# Mutating a minibinder against a MarR family regulator

The target is a MarR family transcriptional regulator from Alphaproteobacteria.

Target sequence: MDNDKNNQPSKLNDPTLFTFFNEIGIIDQLARTAFERVLPKGLTVPQFSVLNHFVRLGGPRTPAQLANSFQVSRATMTNTLKRLDDAGFIVAERDPNDGRSKKIDITQSGRDIREVAVGSLMPLLAEMSTRFDLSAIATLIPTLQAVRIELDNSRELAGEVAARQKDQ

The starting design is a 76-residue minibinder: SLDEKFEKNIEILMKKFGDNPEMRGMIKYIKYEGNEKVKKAFASEIKKYEEKGLLDDEEAMKFALEEVVKVANKSQ

Predicted structure:
């Protein structure tokens, strides 16, 4: 019986980060599933998220900037933007300083459907507020933000680690 | 008519509460989904709170609108 492995301190045996990321992924998927059930027919969570981004942060944005903000592929974001454009919720205009790039902005129709979507969510959010410990959630938010900021600042970390392993 | 009362009450509530983003969103969604069930539920909630003298009470009307939104969510 090899007790030495069981008694050695090792950062590789700490499940904290894996547990944390796993819980976040499950919570995110459960929340998306719940929102999809009550959002107006024909509006998906990715579409709502893009509209909400413009309402919160303003525009215009390029497709590359949006894909980066949402951590999805350019192809995925282009598809979401096409559906929003087809519905009249965004406009795309050529950048007068660079004819190859597009500037995306929200339309008034996009602002209107985003408010409609917020309204559809109100009973769900009210019910969650009665079932969740909101004080506990509020204390967790700074920690979540700190982790997000660190991951955002370290986007190249996985590539750097992988490159070192191949050089070894 | 139900349709006329619906449109009139939507306008009234938007004037009263439309500066509150949550209330504005719910009013817009109720109008957006405005089928027969939604219109009837809206009329019923308006009447209930009118009889209580609460049509100007924002918190009370928030609860009223949430009930109508639940009806709209089930009917989509």
């Amino acid at each position: 019986m090899d007790n030495d492995k069981n008694n050695q301190p090792s950062k590789l045996n700490d499940p904290t980060l894996f547990t944390f990321f796993n819980e976040i992924g499950i919570i995110d998927q459960l929340a998306r599933t719940a929102f999809e059930r009550v959002l107006p027919k024909g509006l998906t969570v990715p579409q709502f998220s893009v509209l909400n981004h413009f309402v919160r942060l303003g525009g215009p944005r390029t497709p590359a900037q949006l894909a980066n903000s949402f951590q999805v592929s350019r192809a995925t974001m282009t598809n979401t933007l096409k559906r929003l454009d087809d519905a009249g919720f965004i406009v795309a205009e050529r950048d007068p300083n660079d004819g190859r790039s597009k500037k995306i902005d929200i339309t008034q129709s996009g602002r209107d459907i985003r408010e409609v979507a917020v309204g559809s969510l109100m009973p769900l959010l009210a019910e969650m507020s009665t079932r969740f410990d909101l004080s506990a959630i509020a204390t967790l938010i700074p920690t979540l933000q700190a982790v997000r900021i660190e991951l955002d600042n370290s986007r190249e970390l996985a590539g750097e680690v992988a490159a070192r392993q191949k050089d070894q | 008519s139900l349709d006329e009362k619906f449109e009139k009450n939507i306008e009234i509530l938007m004037k009263k509460f439309g500066d509150n983003p949550e209330m504005r969103g719910m009013i817009k969604y109720i109008k957006y989904e405005g089928n027969e069930k939604v219109k009837k539920a809206f009329a019923s909630e308006i009447k209930k709170y009118e009889e209580k003298g609460l049509l100007d009470d924002e918190e009370a009307m928030k609860f009223a609108l949430e009930e109508v939104v639940k009806v709209a969510n089930k009917s989509q």

The target's site is mostly a helical stretch from D112 to A126, with V38 and the loop residues L39, P40 and K41 alongside. The binder faces it with helices 2 and 4 and its terminal residue. Every structure and binding outcome here comes from computation, with nothing measured in an experiment.

## 1. What does V69F do in helix 4?

The binder's V69 rests against the target's S120 and P123. With phenylalanine there, predicted affinity is lower than for the starting design. The mutant has no reliably modelled pose, but the ring may be too bulky for this spot. The starting sequence remains the working design.

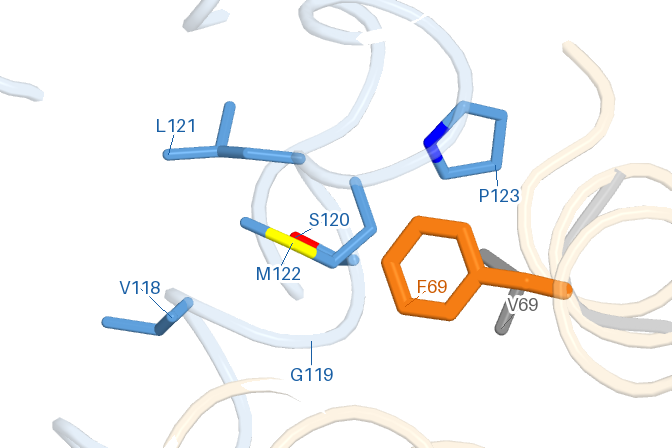
V69F is overlaid on the earlier pose near target S120 and P123, with the old side chain gray, the new one orange and target residues blue. Dashes in these pictures mark polar contacts in a single prediction; the text counts only contacts that most of the models share.

## 2. How does R24F change things in helix 2?

The binder's R24 lies against the target's E115 and forms a salt bridge with it. The mutation is predicted to impair binding, so R24 stays. The new contacts are uncertain, but an uncharged ring cannot form a salt bridge, which probably accounts for the loss.

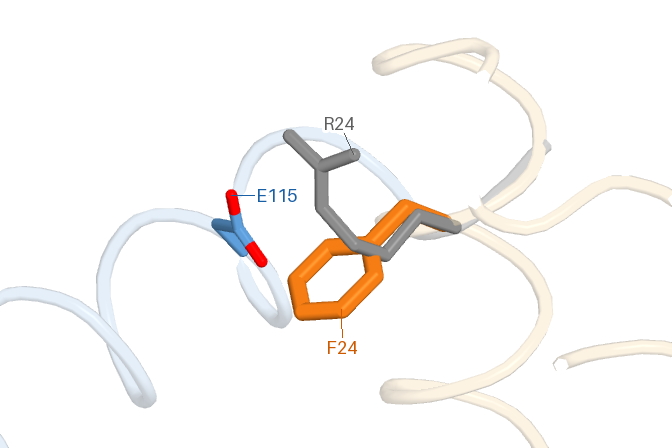
R24F is laid onto the earlier pose beside target E115.

## 3. What comes of K28H?

In binder helix 2, K28 makes salt bridges with the target's D112 and E115. Computed binding goes down with histidine, and the mutation is dropped. No dependable pose emerges. Histidine is shorter than lysine and mostly neutral, so it likely pairs less well with this acidic patch.

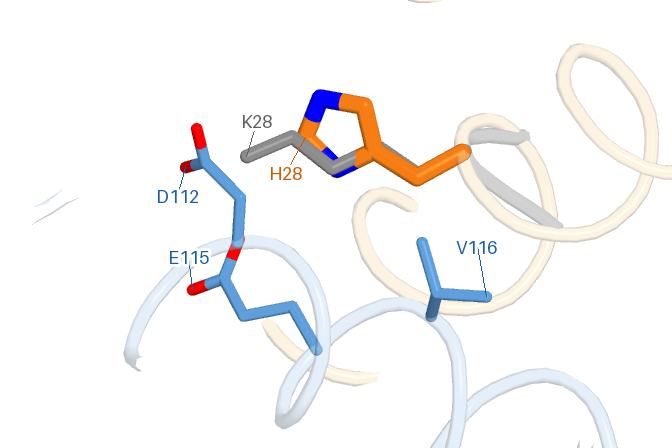
K28H is placed on the earlier pose near target D112, E115 and V116.

## 4. What happens with G25A/E51K?

The binder's G25, in helix 2, only grazes the target's E115, V116 and G119, while its E51, in helix 3, has no lasting target contact. Predicted binding is stronger, and both mutations enter the working design.

A25 now sits against the target's E115 and V118, whereas K51 still makes no steady contact. Binder M26 loses its contact with target G119, and binder Q76 its hydrogen bond to the backbone of target L39. Alanine plausibly fills a small gap and steadies the helix, though neither mutation is tested alone.

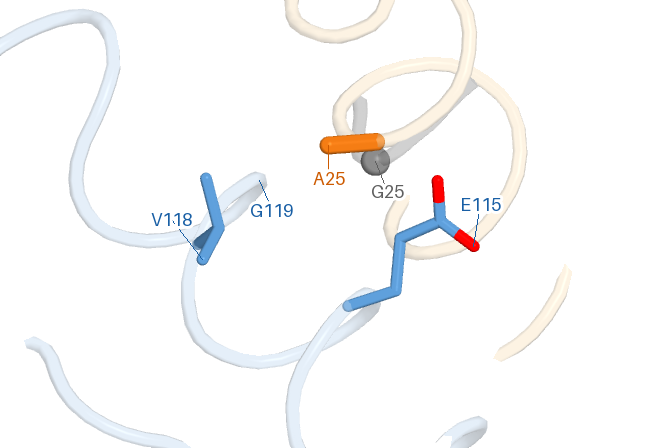
G25A is shown with target E115, V118 and G119.

## 5. How does the Y29L mutant fare?

Y29, in binder helix 2, lies across the target's V116, G119 and S120. Predicted affinity is far lower with leucine, so the working design keeps tyrosine. The mutant cannot be placed with confidence. A glycine leaves a shallow hollow on a helix, and a flat ring probably covers the one at G119 better than a branched side chain does.

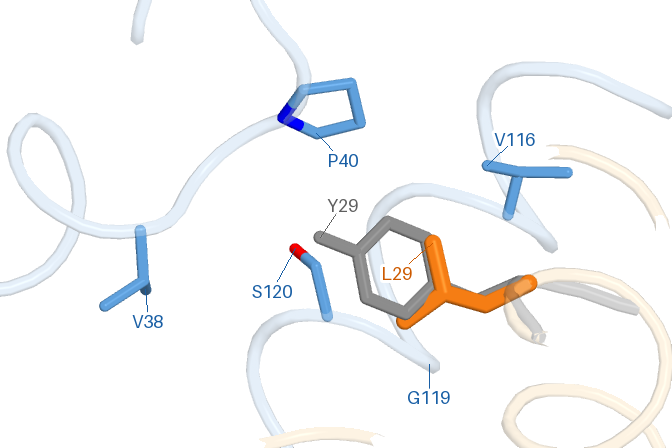
Y29L is overlaid on the earlier pose near target V116, G119 and S120.

## 6. What is the effect of M26A?

The binder's M26, also in helix 2, leans on the target's M122. Computed binding goes down sharply, and M26 is retained. The mutant's pose is uncertain, but alanine is probably too short to preserve the hydrophobic contact between the methionines.

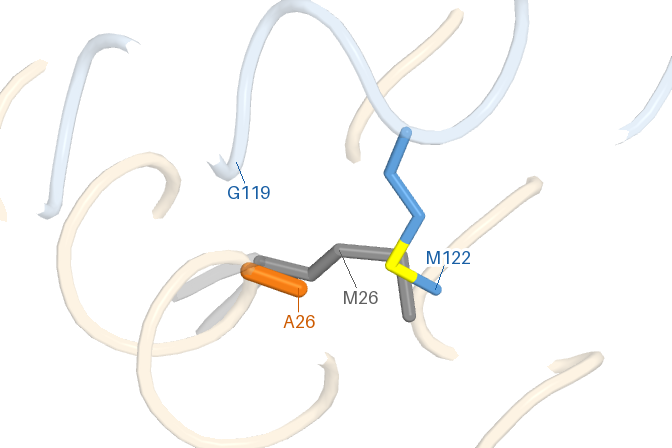
M26A appears with target G119 and M122.

## 7. Where does E22Y/E66Q lead?

Binder E22, in helix 2, contacts the target's M122, and binder E66, in helix 4, just brushes M122, P123 and A126. Predicted binding is much weaker, and neither mutation is kept. There is no trustworthy pose to explain why. Tyrosine might crowd M122, but its effect cannot be separated from that of glutamine.

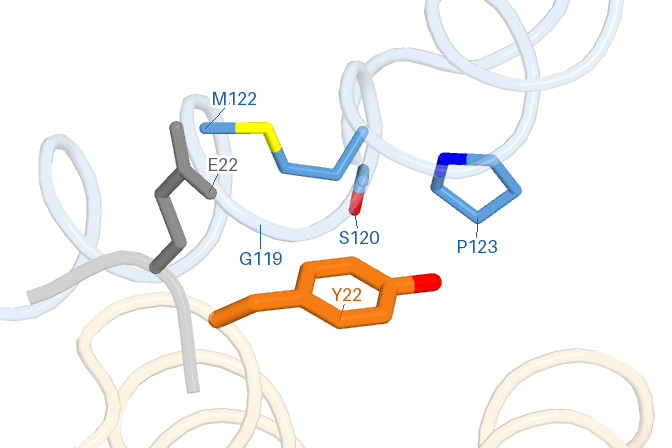
E22Y is shown near target G119, S120, M122 and P123.

## 8. What about E66I?

Here the binder's E66, with its faint contact to the target's M122, P123 and A126, changes alone. The mutation is predicted to improve binding and joins the working design. I66 settles against P123. This part of the target is nonpolar, so it likely suits a hydrophobic side chain better than a charged one.

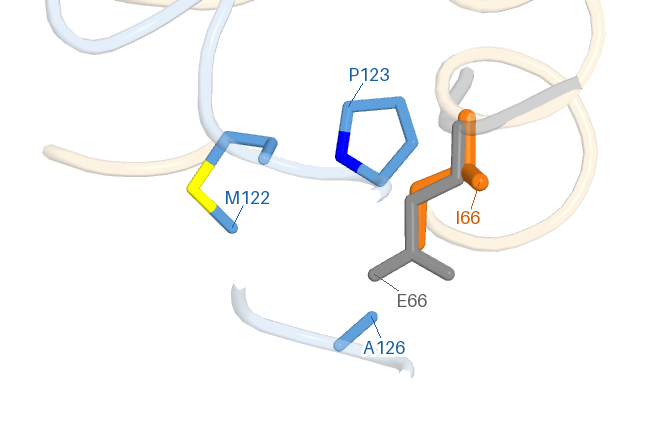
E66I is drawn with target M122, P123 and A126.

## 9. What follows from Y32L?

In the working design, Y32 of helix 2 rests on the target's I113 and V116. Leucine leaves predicted affinity far lower and is discarded. No reliable pose is found. Since leucine is also hydrophobic, the result suggests that the ring's reach or shape matters.

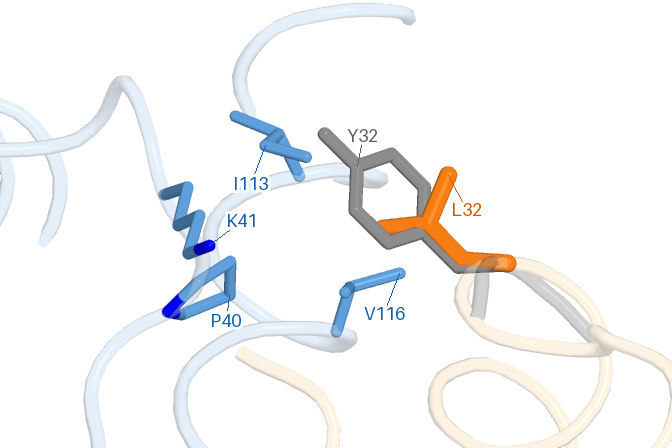
Y32L is set on the earlier pose near target P40, K41, I113 and V116.

## 10. How does E22D/N73R compare?

Binder E22 touches the target's M122, while binder N73, in helix 4, hydrogen bonds to the backbone of target S120. Computed binding goes down, leaving the working design as it was.

D22 still reaches M122. R73 lies against target V38 but lacks the bond to S120, and binder Q76 loses its hydrogen bond to the V38 backbone. These lost bonds are a likely cause, although E22D may contribute.

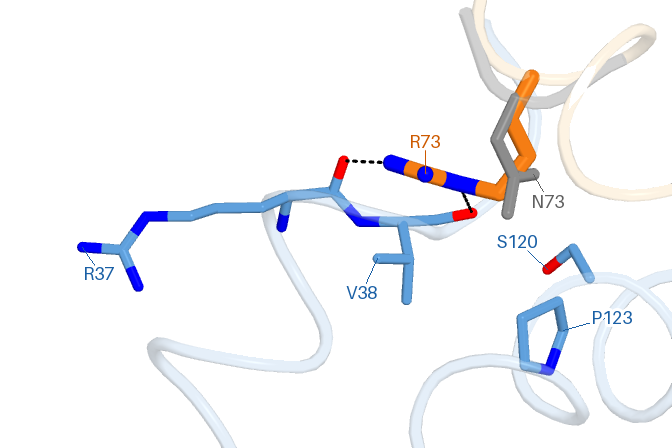
N73R appears with target R37, V38, S120 and P123.

## 11. What does Y32K do?

This mutation swaps the binder ring lying on the target's I113 and V116 for a flexible, charged chain. Predicted binding is much weaker, so Y32 stays. The mutant's contacts cannot be established, but lysine is probably a poor substitute for a broad ring on this hydrophobic surface.

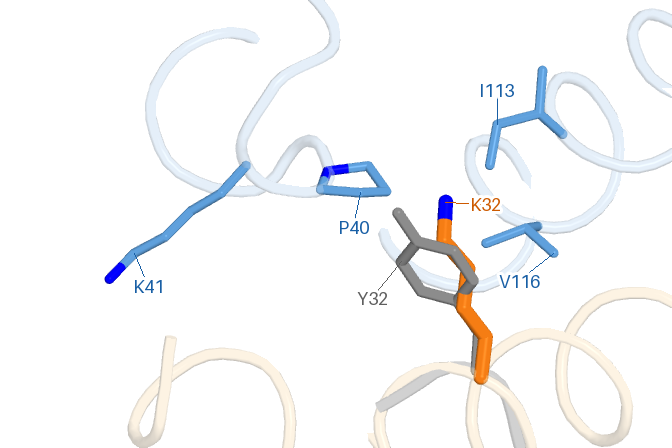
Y32K is overlaid on the earlier pose beside target P40, K41, I113 and V116.

## 12. What is the result of P21I/E33P?

Both positions lie in binder helix 2, where P21 skims the target's E115 and E33 has no steady target contact. The pair is predicted to impair binding severely and is left behind. The old contacts do not explain this, and the new pose is unresolved. Proline is often tolerated at the start of a helix but disruptive later, so P33 may distort it, though P21I could also be responsible.

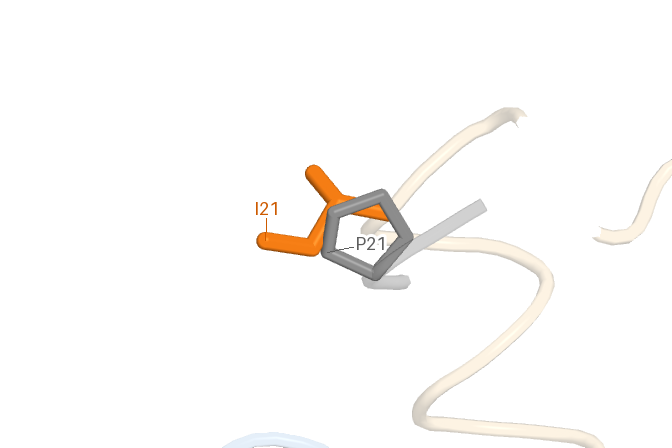
P21I is shown with no target residue near enough to draw.

## 13. How does R24D turn out?

The binder's R24 still lies against the target's E115 in a salt bridge. With aspartate, computed binding goes down steeply, and arginine is kept. The prediction gives no firm pose. Like phenylalanine, aspartate removes the positive charge, and it may also repel E115.

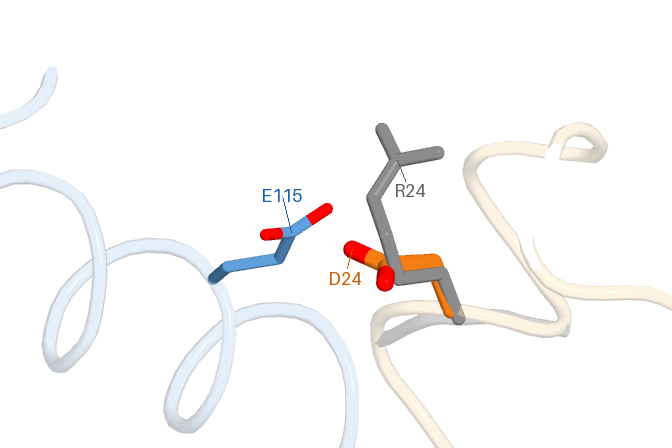
R24D is placed on the earlier pose next to target E115.

## 14. What happens with E22D/Y32N?

In binder helix 2, E22 meets the target's M122, and Y32 covers its I113 and V116. Predicted affinity is far lower, and neither mutation is carried forward. The mutant has no convincing pose. Losing the ring would fit the results for Y32L and Y32K, but this pair does not isolate it.

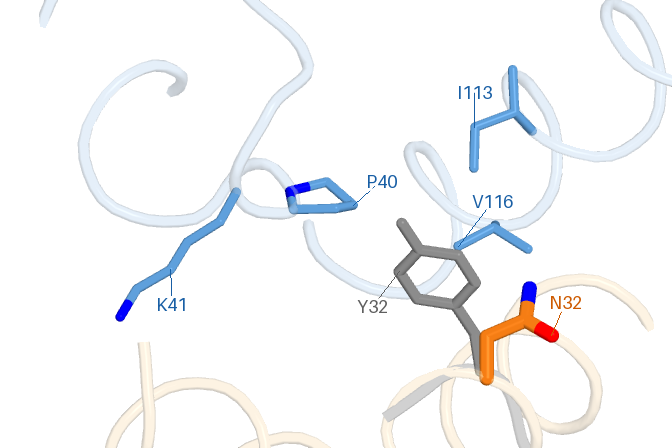
Y32N is laid onto the earlier pose near target P40, K41, I113 and V116.

## 15. What comes of V69S?

V69, in binder helix 4, sits against the target's S120 and P123. Predicted binding is stronger with serine, which enters the working design. S69 retains the contact with P123 but not with S120, and binder I66 no longer rests on P123. The contacts do not explain the gain, though together with V69F it suggests that a small side chain fits best.

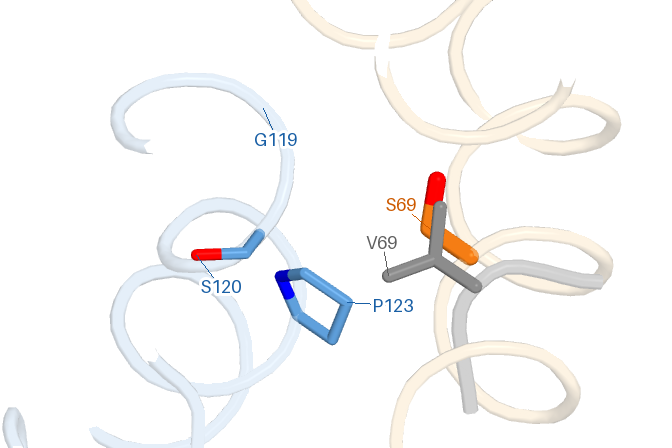
V69S is shown with target G119, S120 and P123.

## Which design comes out best?

The best design carries G25A/E51K/E66I/V69S. Its predicted binding is far stronger than that of the starting design, and its interface is modelled with confidence.

Final sequence: SLDEKFEKNIEILMKKFGDNPEMRAMIKYIKYEGNEKVKKAFASEIKKYEKKGLLDDEEAMKFALIEVSKVANKSQ

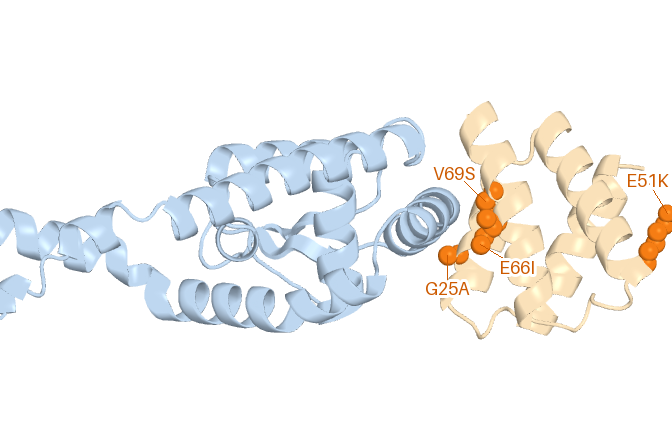
The final complex shows the target in pale blue, the binder in pale orange and the side chains that differ from the start as orange spheres.

## What does this target want from a binder?

Along binder helix 2, the predictions favor positive side chains, R24 and K28, beside the target's E115. They favor aromatic rings, with Y29 over the target's V116, G119 and S120 and Y32 over its I113 and V116, and a long hydrophobic M26 against its M122. A25 fits against target V118, although it was only tested alongside E51K.

In helix 4, they favor isoleucine over glutamate at 66 and a small serine at 69, near the target's P123. The hydrogen bonds from binder N73 and Q76 to the target's backbone appear worth preserving.

The predictions argue against bulk at 69, loss of positive charge at 24 or 28, shortening M26, replacing either tyrosine with a nonaromatic residue and, more tentatively, putting proline late in helix 2.